Designing a nanobody against a Microbacterium helix-turn-helix protein

A phenylalanine ring on a helix marks this site on the target, a helix-turn-helix domain-containing protein from an unclassified Microbacterium. The site also includes a second phenylalanine, a histidine and several acidic residues. Every structure and binding effect described here comes from computation, and none has been measured.

Target sequence: MPSRVLALVAEQLRAFRNAGGFSQEEMAEKIDCSIPTYRCLEQATPDPTHIPDPKLSTLMRVLHTLDLDEALLDALKGIDSTERPLDGEAG

Starting nanobody: QVQLVESGGGLVQAGGSLRLSCAASGFIFNILRMYWYRQAPGKEREWVAAISVISGITRYADSVKGRFTISRDNAKNTVYLQMNSLKPEDTAVYYCNVEVFAGRGGTRNYWGQGTQVTVSA

Predicted complex (target, then binder):
């Protein structure tokens, strides 16, 4: 499962870099990670035996750059909304 | 340093439309995202809309979704907010904000001075 998530993030990273005309080196600077770390993230595949292992802070900067942190927040709010009828009834 | 100039505010009747503009100048080469925020009298500033400069992805607050459209002119470093079906509760000072890469993984935000939008009943 983690490999599938990171493979989709890699697709988004490639799309972002191509749209912006950035080199991998420029992307590593924007994300604040080593160039090898960036390449590993950008080349991730669904293969569960070869999962990138970035620091959490690096992954969060990637998600923010790609506008995926807002999507994550919306998903988490959806979990809370599913439980809200119980909170409202406890009133 | 980035300078932002908002324009297009004014007085409009409920159900009407306005188009806000925000022109960015200065060190504009590393703009990641552009935003609209608003602040009604006596309330905290709230996010309204965002556009990613690189990808073109747009996002909206639930309160304006379907009524407001954020867009960007690729040639002019200008962001727009088309506001349709305006309601009195949309009355606020509207602020432009840009997020720029600041190097070493950081970002920095710059704010405009704001433009007043008043929607009469």
């Amino acid at each position: 499962m983690p490999s599938r998530v990171l493979a989709l993030v890699a697709e988004q990273l490639r799309a972002f870099r191509n749209a912006g005309g950035f080199s991998q080196e420029e992307m590593a600077e924007k994300i604040d990670c080593s160039i090898p770390t960036y390449r590993c993230l950008e080349q991730a595949t669904p293969d569960p035996t070869h999962i990138p292992d970035p620091k959490l802070s690096t992954l969060m900067r990637v998600l923010h750059t790609l506008d995926l942190d807002e999507a994550l927040l919306d998903a988490l709010k959806g979990i809370d909304s599913t439980e809200r009828p119980l909170d409202g009834e406890a009133g | 340093q980035v300078q932002l100039v908002e324009s297009g505010g004014g007085l409009v009747q409920a159900g009407g439309s306005l188009r806000l503009s925000c022109a960015a100048s200065g060190f504009i080469f590393n703009i990641l995202r552009m935003y609209w925020y608003r602040q009604a009298p006596g309330k905290e500033r709230e996010w309204v809309a965002a556009i990613s400069v690189i990808s073109g992805i747009t996002r909206y607050a639930d309160s304006v979704k379907g009524r407001f459209t954020i867009s960007r002119d690729n040639a002019k470093n200008t962001v727009y907010l088309q506001m349709n079906s305006l309601k009195p509760e949309d009355t606020a000072v509207y602020y432009c904000n840009v997020e720029v890469f600041a190097g070493r993984g950081g970002t920095r935000n710059y704010w405009g001075q704001g433009t007043q939008v008043t929607v009469s009943a």

Residues are numbered sequentially along each chain, without an antibody numbering scheme. At the start, the binder's Leu32, Ile54 and Phe101 cover a surface formed by target Phe16, Ala19, Gly20, Phe22, Lys30 and Thr65. Binder Arg33, Ser52, Arg59 and Glu99 make polar contacts with target His64 or Asp67. Each trial modifies the parent sequence, meaning the best design so far, and is compared with it.

1. What happens with Ser55→Thr/Phe101→Trp, in the binder's CDR2 and CDR3? Predicted affinity increases, and both substitutions enter the parent sequence. Ser55 only grazes target Asp67, whereas Thr55 rests against target Phe16. The ring at 101 keeps its contact with target Lys30 and trades Thr65 for Phe16 and Phe22. The added methyl group and larger ring plausibly cover the aromatic patch better, though neither can be credited alone.

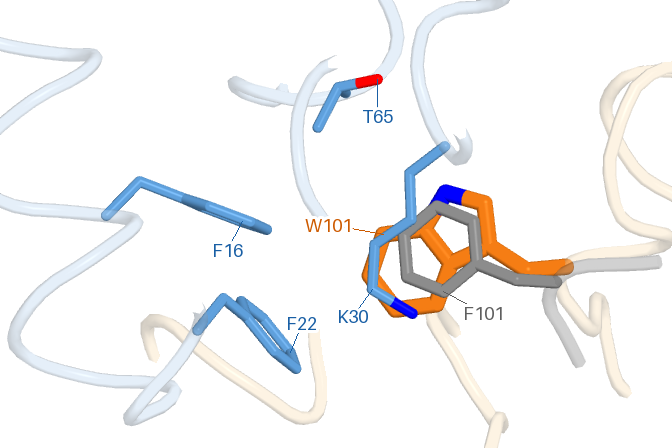
Phe101→Trp, with the old side chain in gray, the new one in orange, and target Phe16, Phe22, Lys30 and Thr65 in blue. Each close-up shows one of several predicted models, with close polar atoms joined by dashes; the text follows the consensus of the predictions, so the two can differ.

2. How does Ile54→Leu in CDR2 fare? Predicted affinity decreases sharply, so the parent sequence stays. Ile54 lies against target Phe16, Ala19, Gly20 and Phe22, while the leucine variant cannot be placed reliably on the target. The two side chains are equally large and both hydrophobic, which suggests that the position of the branch matters here.

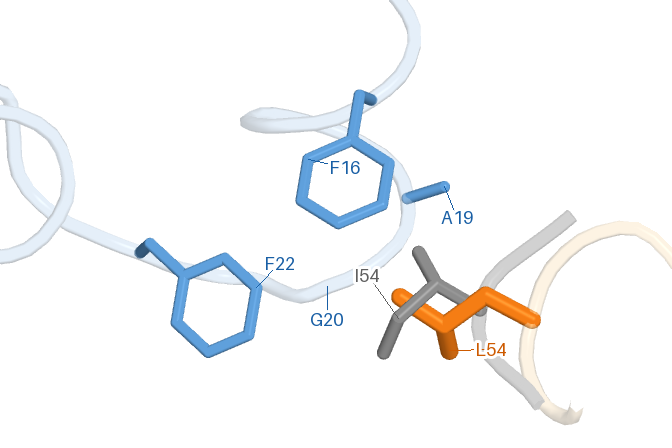
Ile54→Leu beside target Phe16, Ala19, Gly20 and Phe22.

3. What follows from Arg59→Tyr/Glu99→Tyr, in CDR2 and CDR3? There is a large decrease in predicted affinity, and the pair is dropped. In the parent sequence, Arg59 leans on target Glu70, and Glu99 both touches and hydrogen-bonds to target His64. The variant has no dependable pose. Neutral rings may suit these polar partners less well than charged side chains do, but the two effects cannot be separated here.

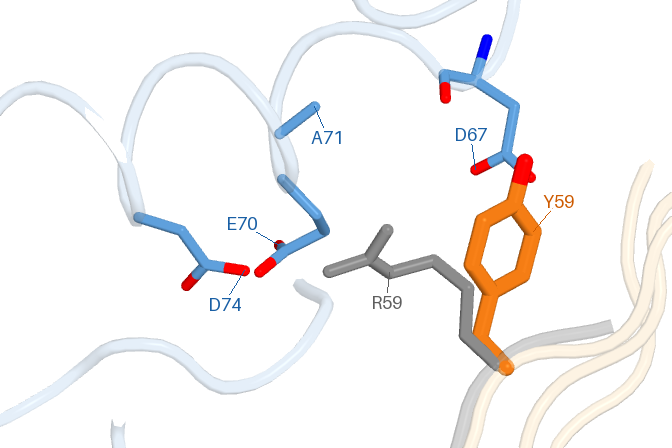
Arg59→Tyr overlaid on the parent's pose, near target Asp67, Glu70, Ala71 and Asp74.

4. What does Ser52→His/Gly103→Arg, also in CDR2 and CDR3, do? Predicted affinity decreases steeply, and neither is kept. Ser52 by now only brushes target Asp67, as Gly103 does target Glu29, so these contacts hardly explain why no convincing complex emerges. Crowding or a change in loop shape is possible.

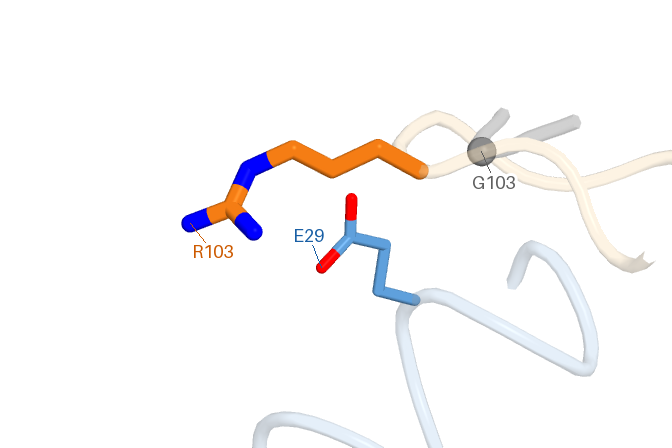
Gly103→Arg laid onto the parent's pose, with target Glu29.

5. What about Arg59→Tyr alone? Predicted affinity again decreases greatly, leaving the parent sequence unchanged. Replacing the arginine that rests on target Glu70 is thus enough to make the pose uncertain. Its positive charge probably suits the acidic stretch formed by target Asp67, Glu70 and Asp74. It also follows that trial 3 says little about Glu99.

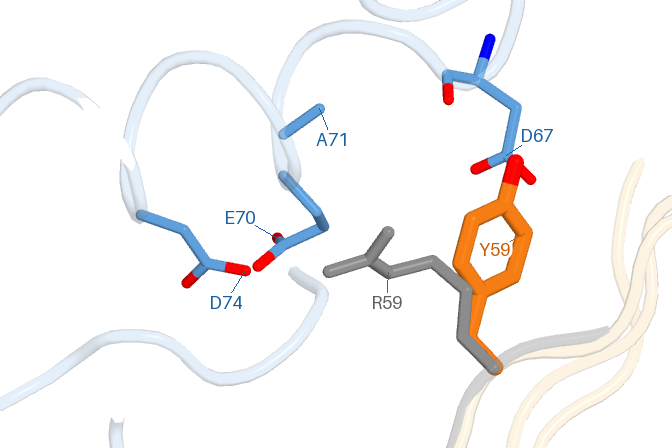
Arg59→Tyr superimposed on the parent's pose, facing target Asp67, Glu70, Ala71 and Asp74.

6. How does the design respond to Leu32→Gln/Arg33→Ala in CDR1? Its predicted affinity decreases markedly, and the variant is set aside. Leu32 lies on target Phe16 and Thr65. Arg33 hydrogen-bonds to the target's His64 side chain and the backbone of His64 and Thr65, and forms a salt bridge with Asp67. Alanine can supply none of these bonds, and glutamine makes a nonpolar contact polar, so either could explain the lack of a clear pose.

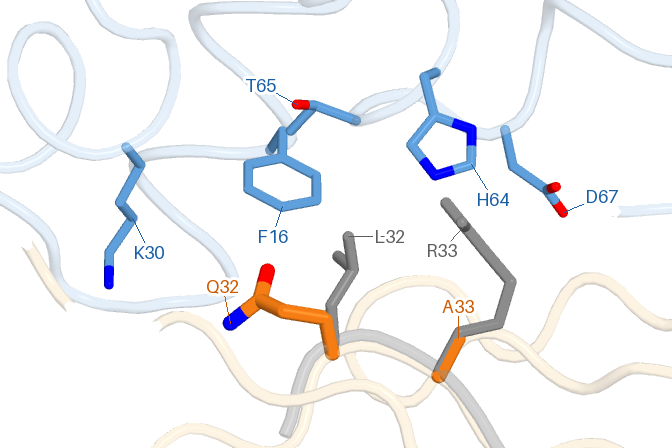
Leu32→Gln/Arg33→Ala placed on the parent's pose, with target Phe16, Lys30, His64, Thr65 and Asp67.

7. What is the effect of Arg59→Lys/Glu99→Phe? A large decrease in predicted affinity rules the pair out, and no trustworthy pose is found. Lysine preserves the charge near target Glu70 but lacks arginine's broad, flat tip. Phenylalanine cannot reproduce the hydrogen bond from Glu99 to target His64. Either loss may be responsible.

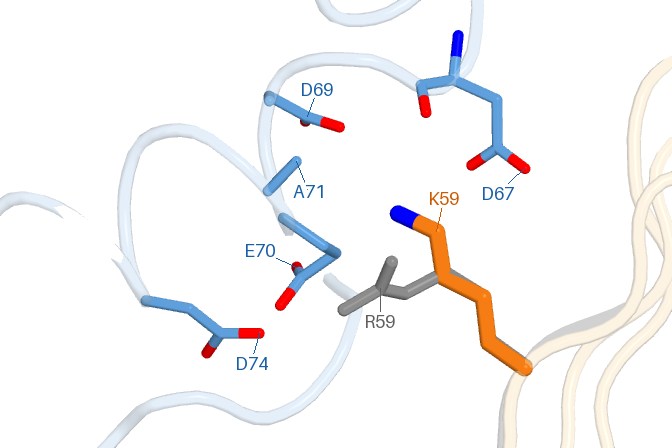
Arg59→Lys overlaid on the parent's pose, among target Asp67, Asp69, Glu70, Ala71 and Asp74.

8. Where does Arg59→Tyr/Arg104→Tyr lead? Predicted affinity decreases strongly, and the parent sequence stands. Arg104, in CDR3, only skims target Glu29 and Asp32, while Arg59 lies against Glu70. The variant's placement is unresolved, but Arg59→Tyr does that by itself, so the effect of Tyr104 remains unknown.

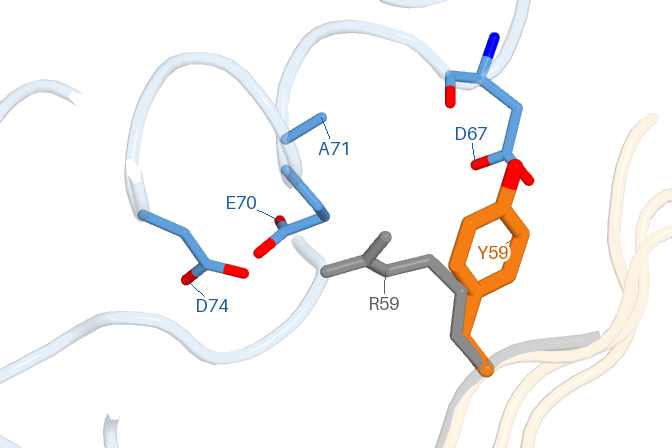
Arg59→Tyr set onto the parent's pose, alongside target Asp67, Glu70, Ala71 and Asp74.

9. What comes of Arg33→Gln/Ser52→Asn, in CDR1 and CDR2? Predicted affinity decreases by a wide margin, and the pair is discarded without a reliable pose. Glutamine is shorter than arginine and neutral, so it cannot keep the salt bridge to target Asp67 and may not reach His64 and Thr65. Ser52 has only a faint contact with Asp67 to lose. Position 33 is therefore the likelier cause, although it is not isolated.

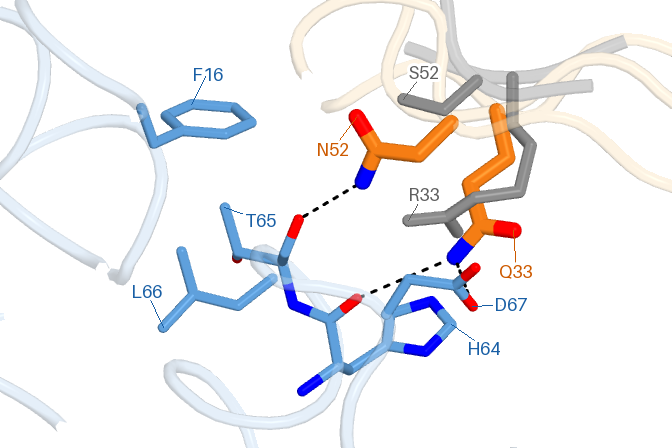
Arg33→Gln/Ser52→Asn with target Phe16, His64, Thr65, Leu66 and Asp67.

10. How does Ser52→Gly turn out? Predicted affinity increases, and Gly52 joins the parent sequence. Like serine, it scarcely meets target Asp67, and the gains appear elsewhere. Binder Thr55 now touches and hydrogen-bonds to Asp67, while binder Gly105 forms a backbone-to-backbone hydrogen bond with target Glu29. Glycine may help indirectly, by letting the loops settle differently.

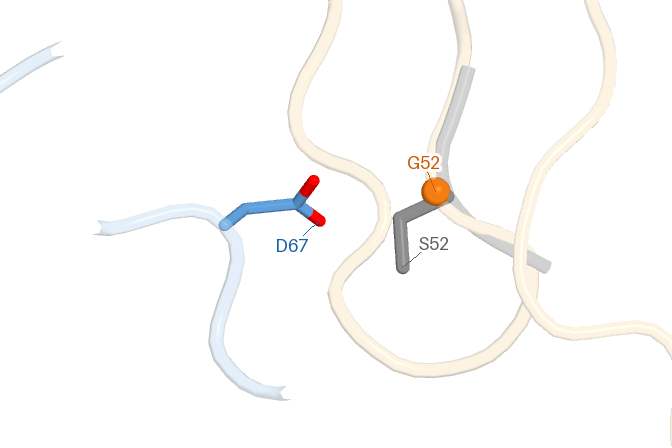
Ser52→Gly next to target Asp67.

11. What does Ile54→Leu/Arg104→His bring? Predicted affinity decreases, so neither is adopted. Leu54 meets the same target residues as isoleucine (Phe16, Ala19, Gly20 and Phe22), and the backbone of His104 gains a hydrogen bond to target Glu29. These contacts do not explain the decline, though a poorer fit of leucine would agree with trial 2.

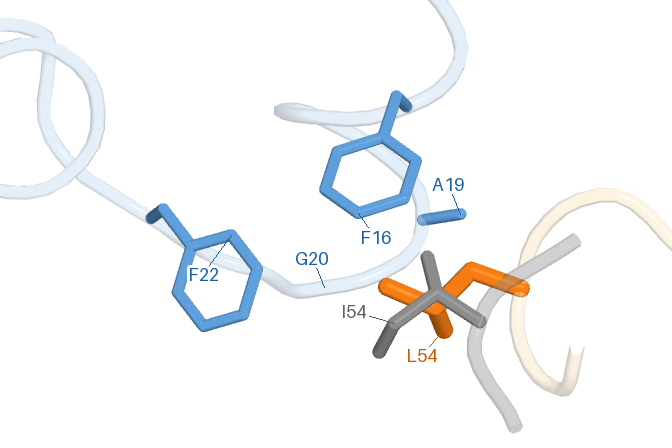
Ile54→Leu against target Phe16, Ala19, Gly20 and Phe22.

12. What results from Leu32→Gln/Thr55→Pro? The decrease in predicted affinity is large, and the variant, which has no settled pose, is dropped. Leu32 covers target Phe16 and Thr65, while Thr55 touches Phe16, Leu66 and Asp67 and hydrogen-bonds to the last. Proline removes the hydroxyl and constrains the backbone, and glutamine brings an amide to a nonpolar contact. Both could contribute.

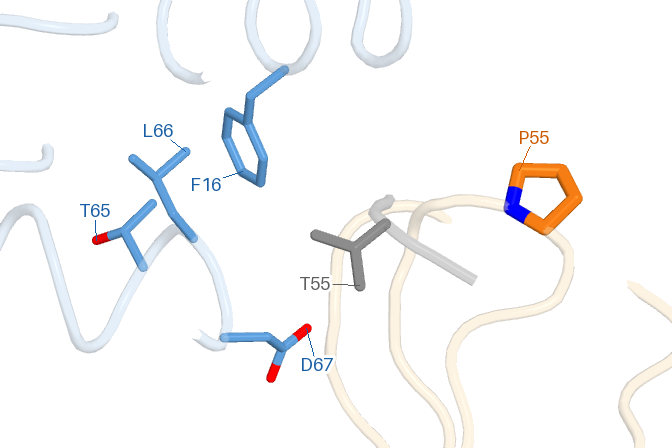
Thr55→Pro laid onto the parent's pose, with target Phe16, Thr65, Leu66 and Asp67.

13. How about Ile57→Asp/Gly105→Leu, in CDR2 and CDR3? Predicted affinity decreases severely, and the parent sequence is retained. Ile57 rests on target Asp67, so aspartate there would bring like charges together. Leucine at 105 may disturb the backbone bond to target Glu29. With no credible pose for the variant, both explanations are tentative.

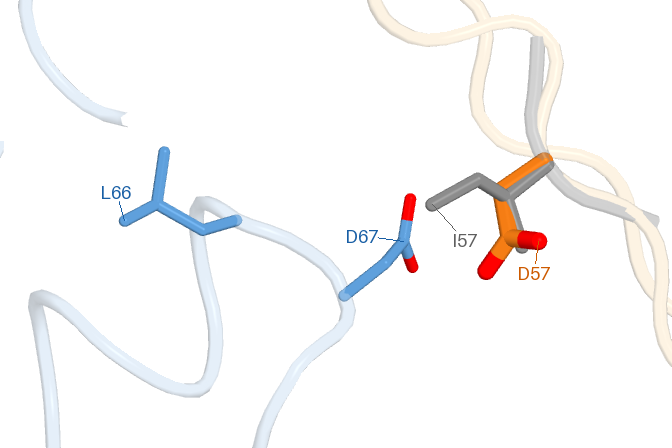
Ile57→Asp superimposed on the parent's pose, near target Leu66 and Asp67.

14. What happens with Arg33→Ile/Ile54→Gly? Predicted affinity decreases sharply, and neither carries forward. Isoleucine cannot make the bonds that Arg33 forms with target His64 and Asp67, and glycine removes the side chain covering the target's patch around Phe16 and Phe22. The uncertain pose could reflect damage to either region.

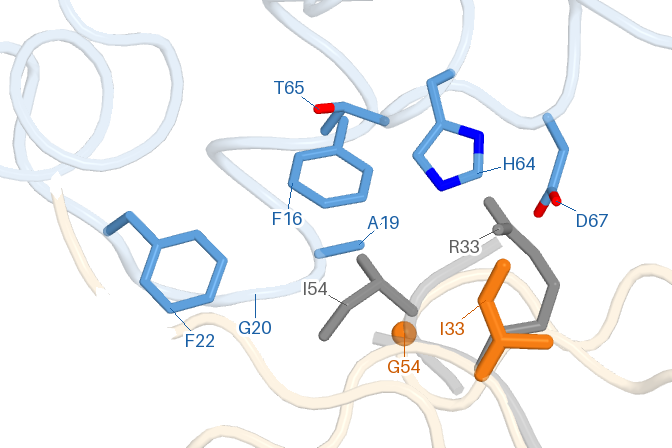
Arg33→Ile/Ile54→Gly overlaid on the parent's pose, with target Phe16, Ala19, Gly20, Phe22, His64, Thr65 and Asp67.

15. What does Gly105→Phe do by itself? It greatly decreases predicted affinity, so glycine stays. The backbone hydrogen bond to target Glu29 disappears, and the new ring finds no lasting partner on the target. CDR3 may need glycine's small size or backbone freedom to approach this edge of the site.

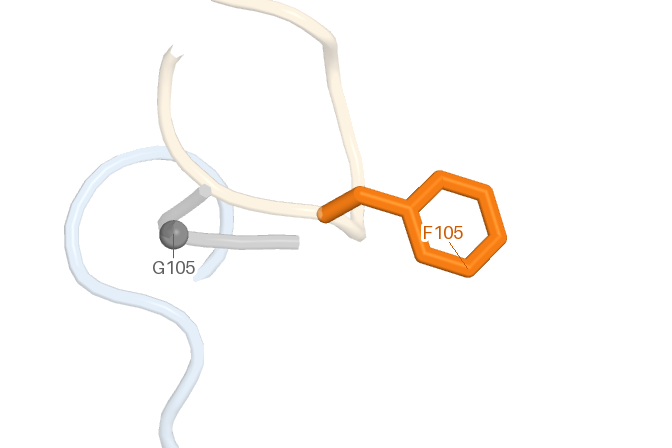
Gly105→Phe with the old binder laid onto the new pose, where no target residue is close enough to be drawn.

16. How does Thr55→Ser/Gly103→Leu compare with the parent sequence? Predicted affinity decreases steeply, and the pair is rejected. Ser55 keeps the hydrogen bond to target Asp67 but loses threonine's packing against Phe16, Leu66 and Asp67. Leu103 just reaches target Glu29, where glycine has no stable contact, and binder Gly105 loses its bond to that residue. The missing methyl group, a displaced CDR3 or both may account for this.

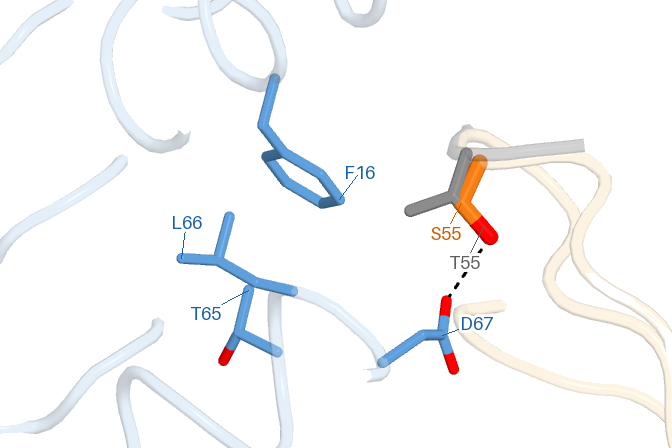
Thr55→Ser beside target Phe16, Thr65, Leu66 and Asp67.

17. What follows from the reversal Trp101→Phe? Predicted affinity is essentially unchanged, and the parent sequence keeps tryptophan. In this background either ring lies against target Lys30 and Thr65, so the larger one seems to add little. This hints that Thr55 matters more in trial 1, although the background differs.

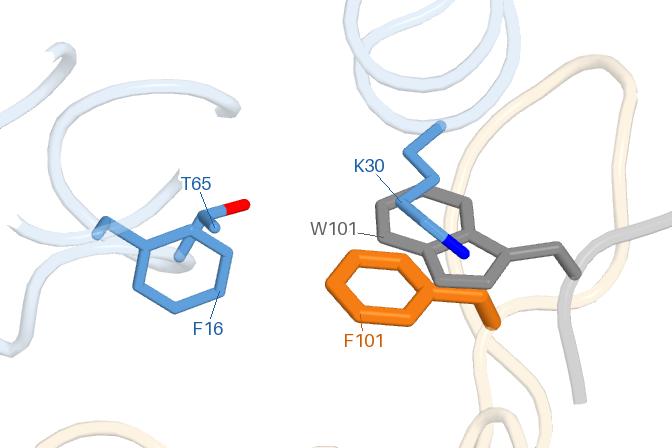
Trp101→Phe with target Phe16, Lys30 and Thr65.

18. What is the effect of Gly52→Asn/Ile57→Tyr, both in CDR2? Predicted affinity increases greatly, and both are kept. Asn52 hydrogen-bonds to target Asp67, which glycine only grazes, and to the backbone of Thr65. Tyr57 takes over isoleucine's contact with Asp67. The pose shifts, so that binder Arg33 regains a bond to the Thr65 backbone and the Gly105 backbone bonds to target Asp32, while Ile54 leaves target Gly20 and Thr55 leaves Asp67. The richer polar network probably outweighs those losses, though neither substitution is isolated. Asn52 also appears in trial 9, where the loss of Arg33 may mask its value.

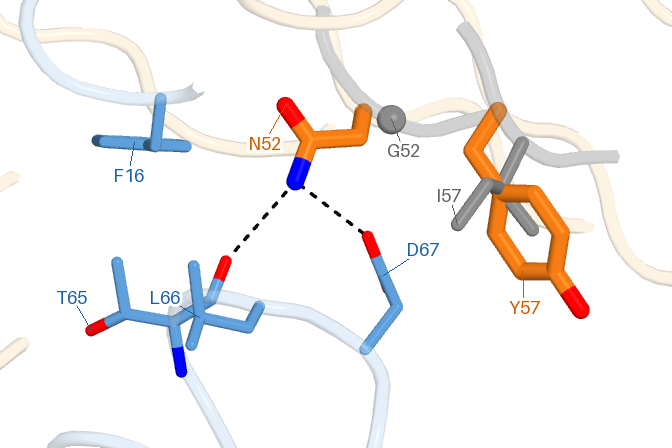
Gly52→Asn/Ile57→Tyr with target Phe16, Thr65, Leu66 and Asp67.

The best design overall comes from trial 18. It carries Ser52→Asn/Ser55→Thr/Ile57→Tyr/Phe101→Trp relative to the start, with much higher predicted affinity and a confidently modelled interface.

Final nanobody: QVQLVESGGGLVQAGGSLRLSCAASGFIFNILRMYWYRQAPGKEREWVAAINVITGYTRYADSVKGRFTISRDNAKNTVYLQMNSLKPEDTAVYYCNVEVWAGRGGTRNYWGQGTQVTVSA

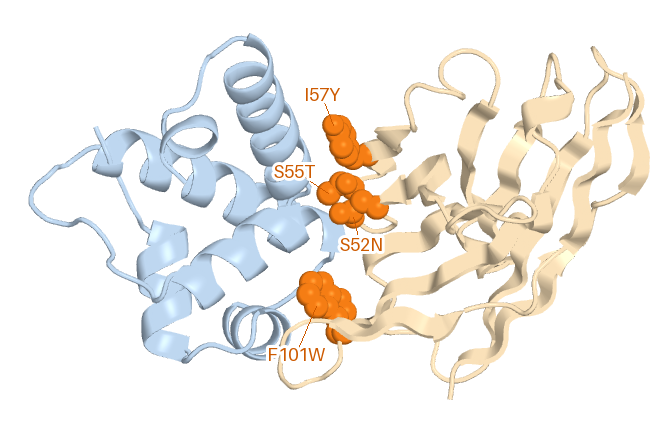
The whole final complex, with the target in pale blue, the binder in pale orange and the side chains that differ from the start as orange spheres.

The predictions favor a binder that surrounds target His64, Thr65 and Asp67 with hydrogen bonds. In the nanobody, that means a long, positive arginine at 33, glutamate at 99, and asparagine at 52 together with tyrosine at 57. Arginine is also favored at 59, where in the final model it rests on target Glu70 and forms a salt bridge with Asp74.

Around target Phe16, they favor closely fitted packing from binder Leu32, the β-branched Ile54 and Thr55, and an aromatic ring at 101, where phenylalanine and tryptophan do about equally well when compared. Glycine at 105 appears to let the CDR3 backbone reach the target's acidic edge.

The clearest things to avoid are leucine at 54, tyrosine at 59 and phenylalanine at 105, each of which decreases predicted affinity alone. Replacing Leu32, Arg33 or Glu99, enlarging Gly103, and placing proline at 55 or an acid at 57 also look unfavorable, but that evidence comes only from paired substitutions.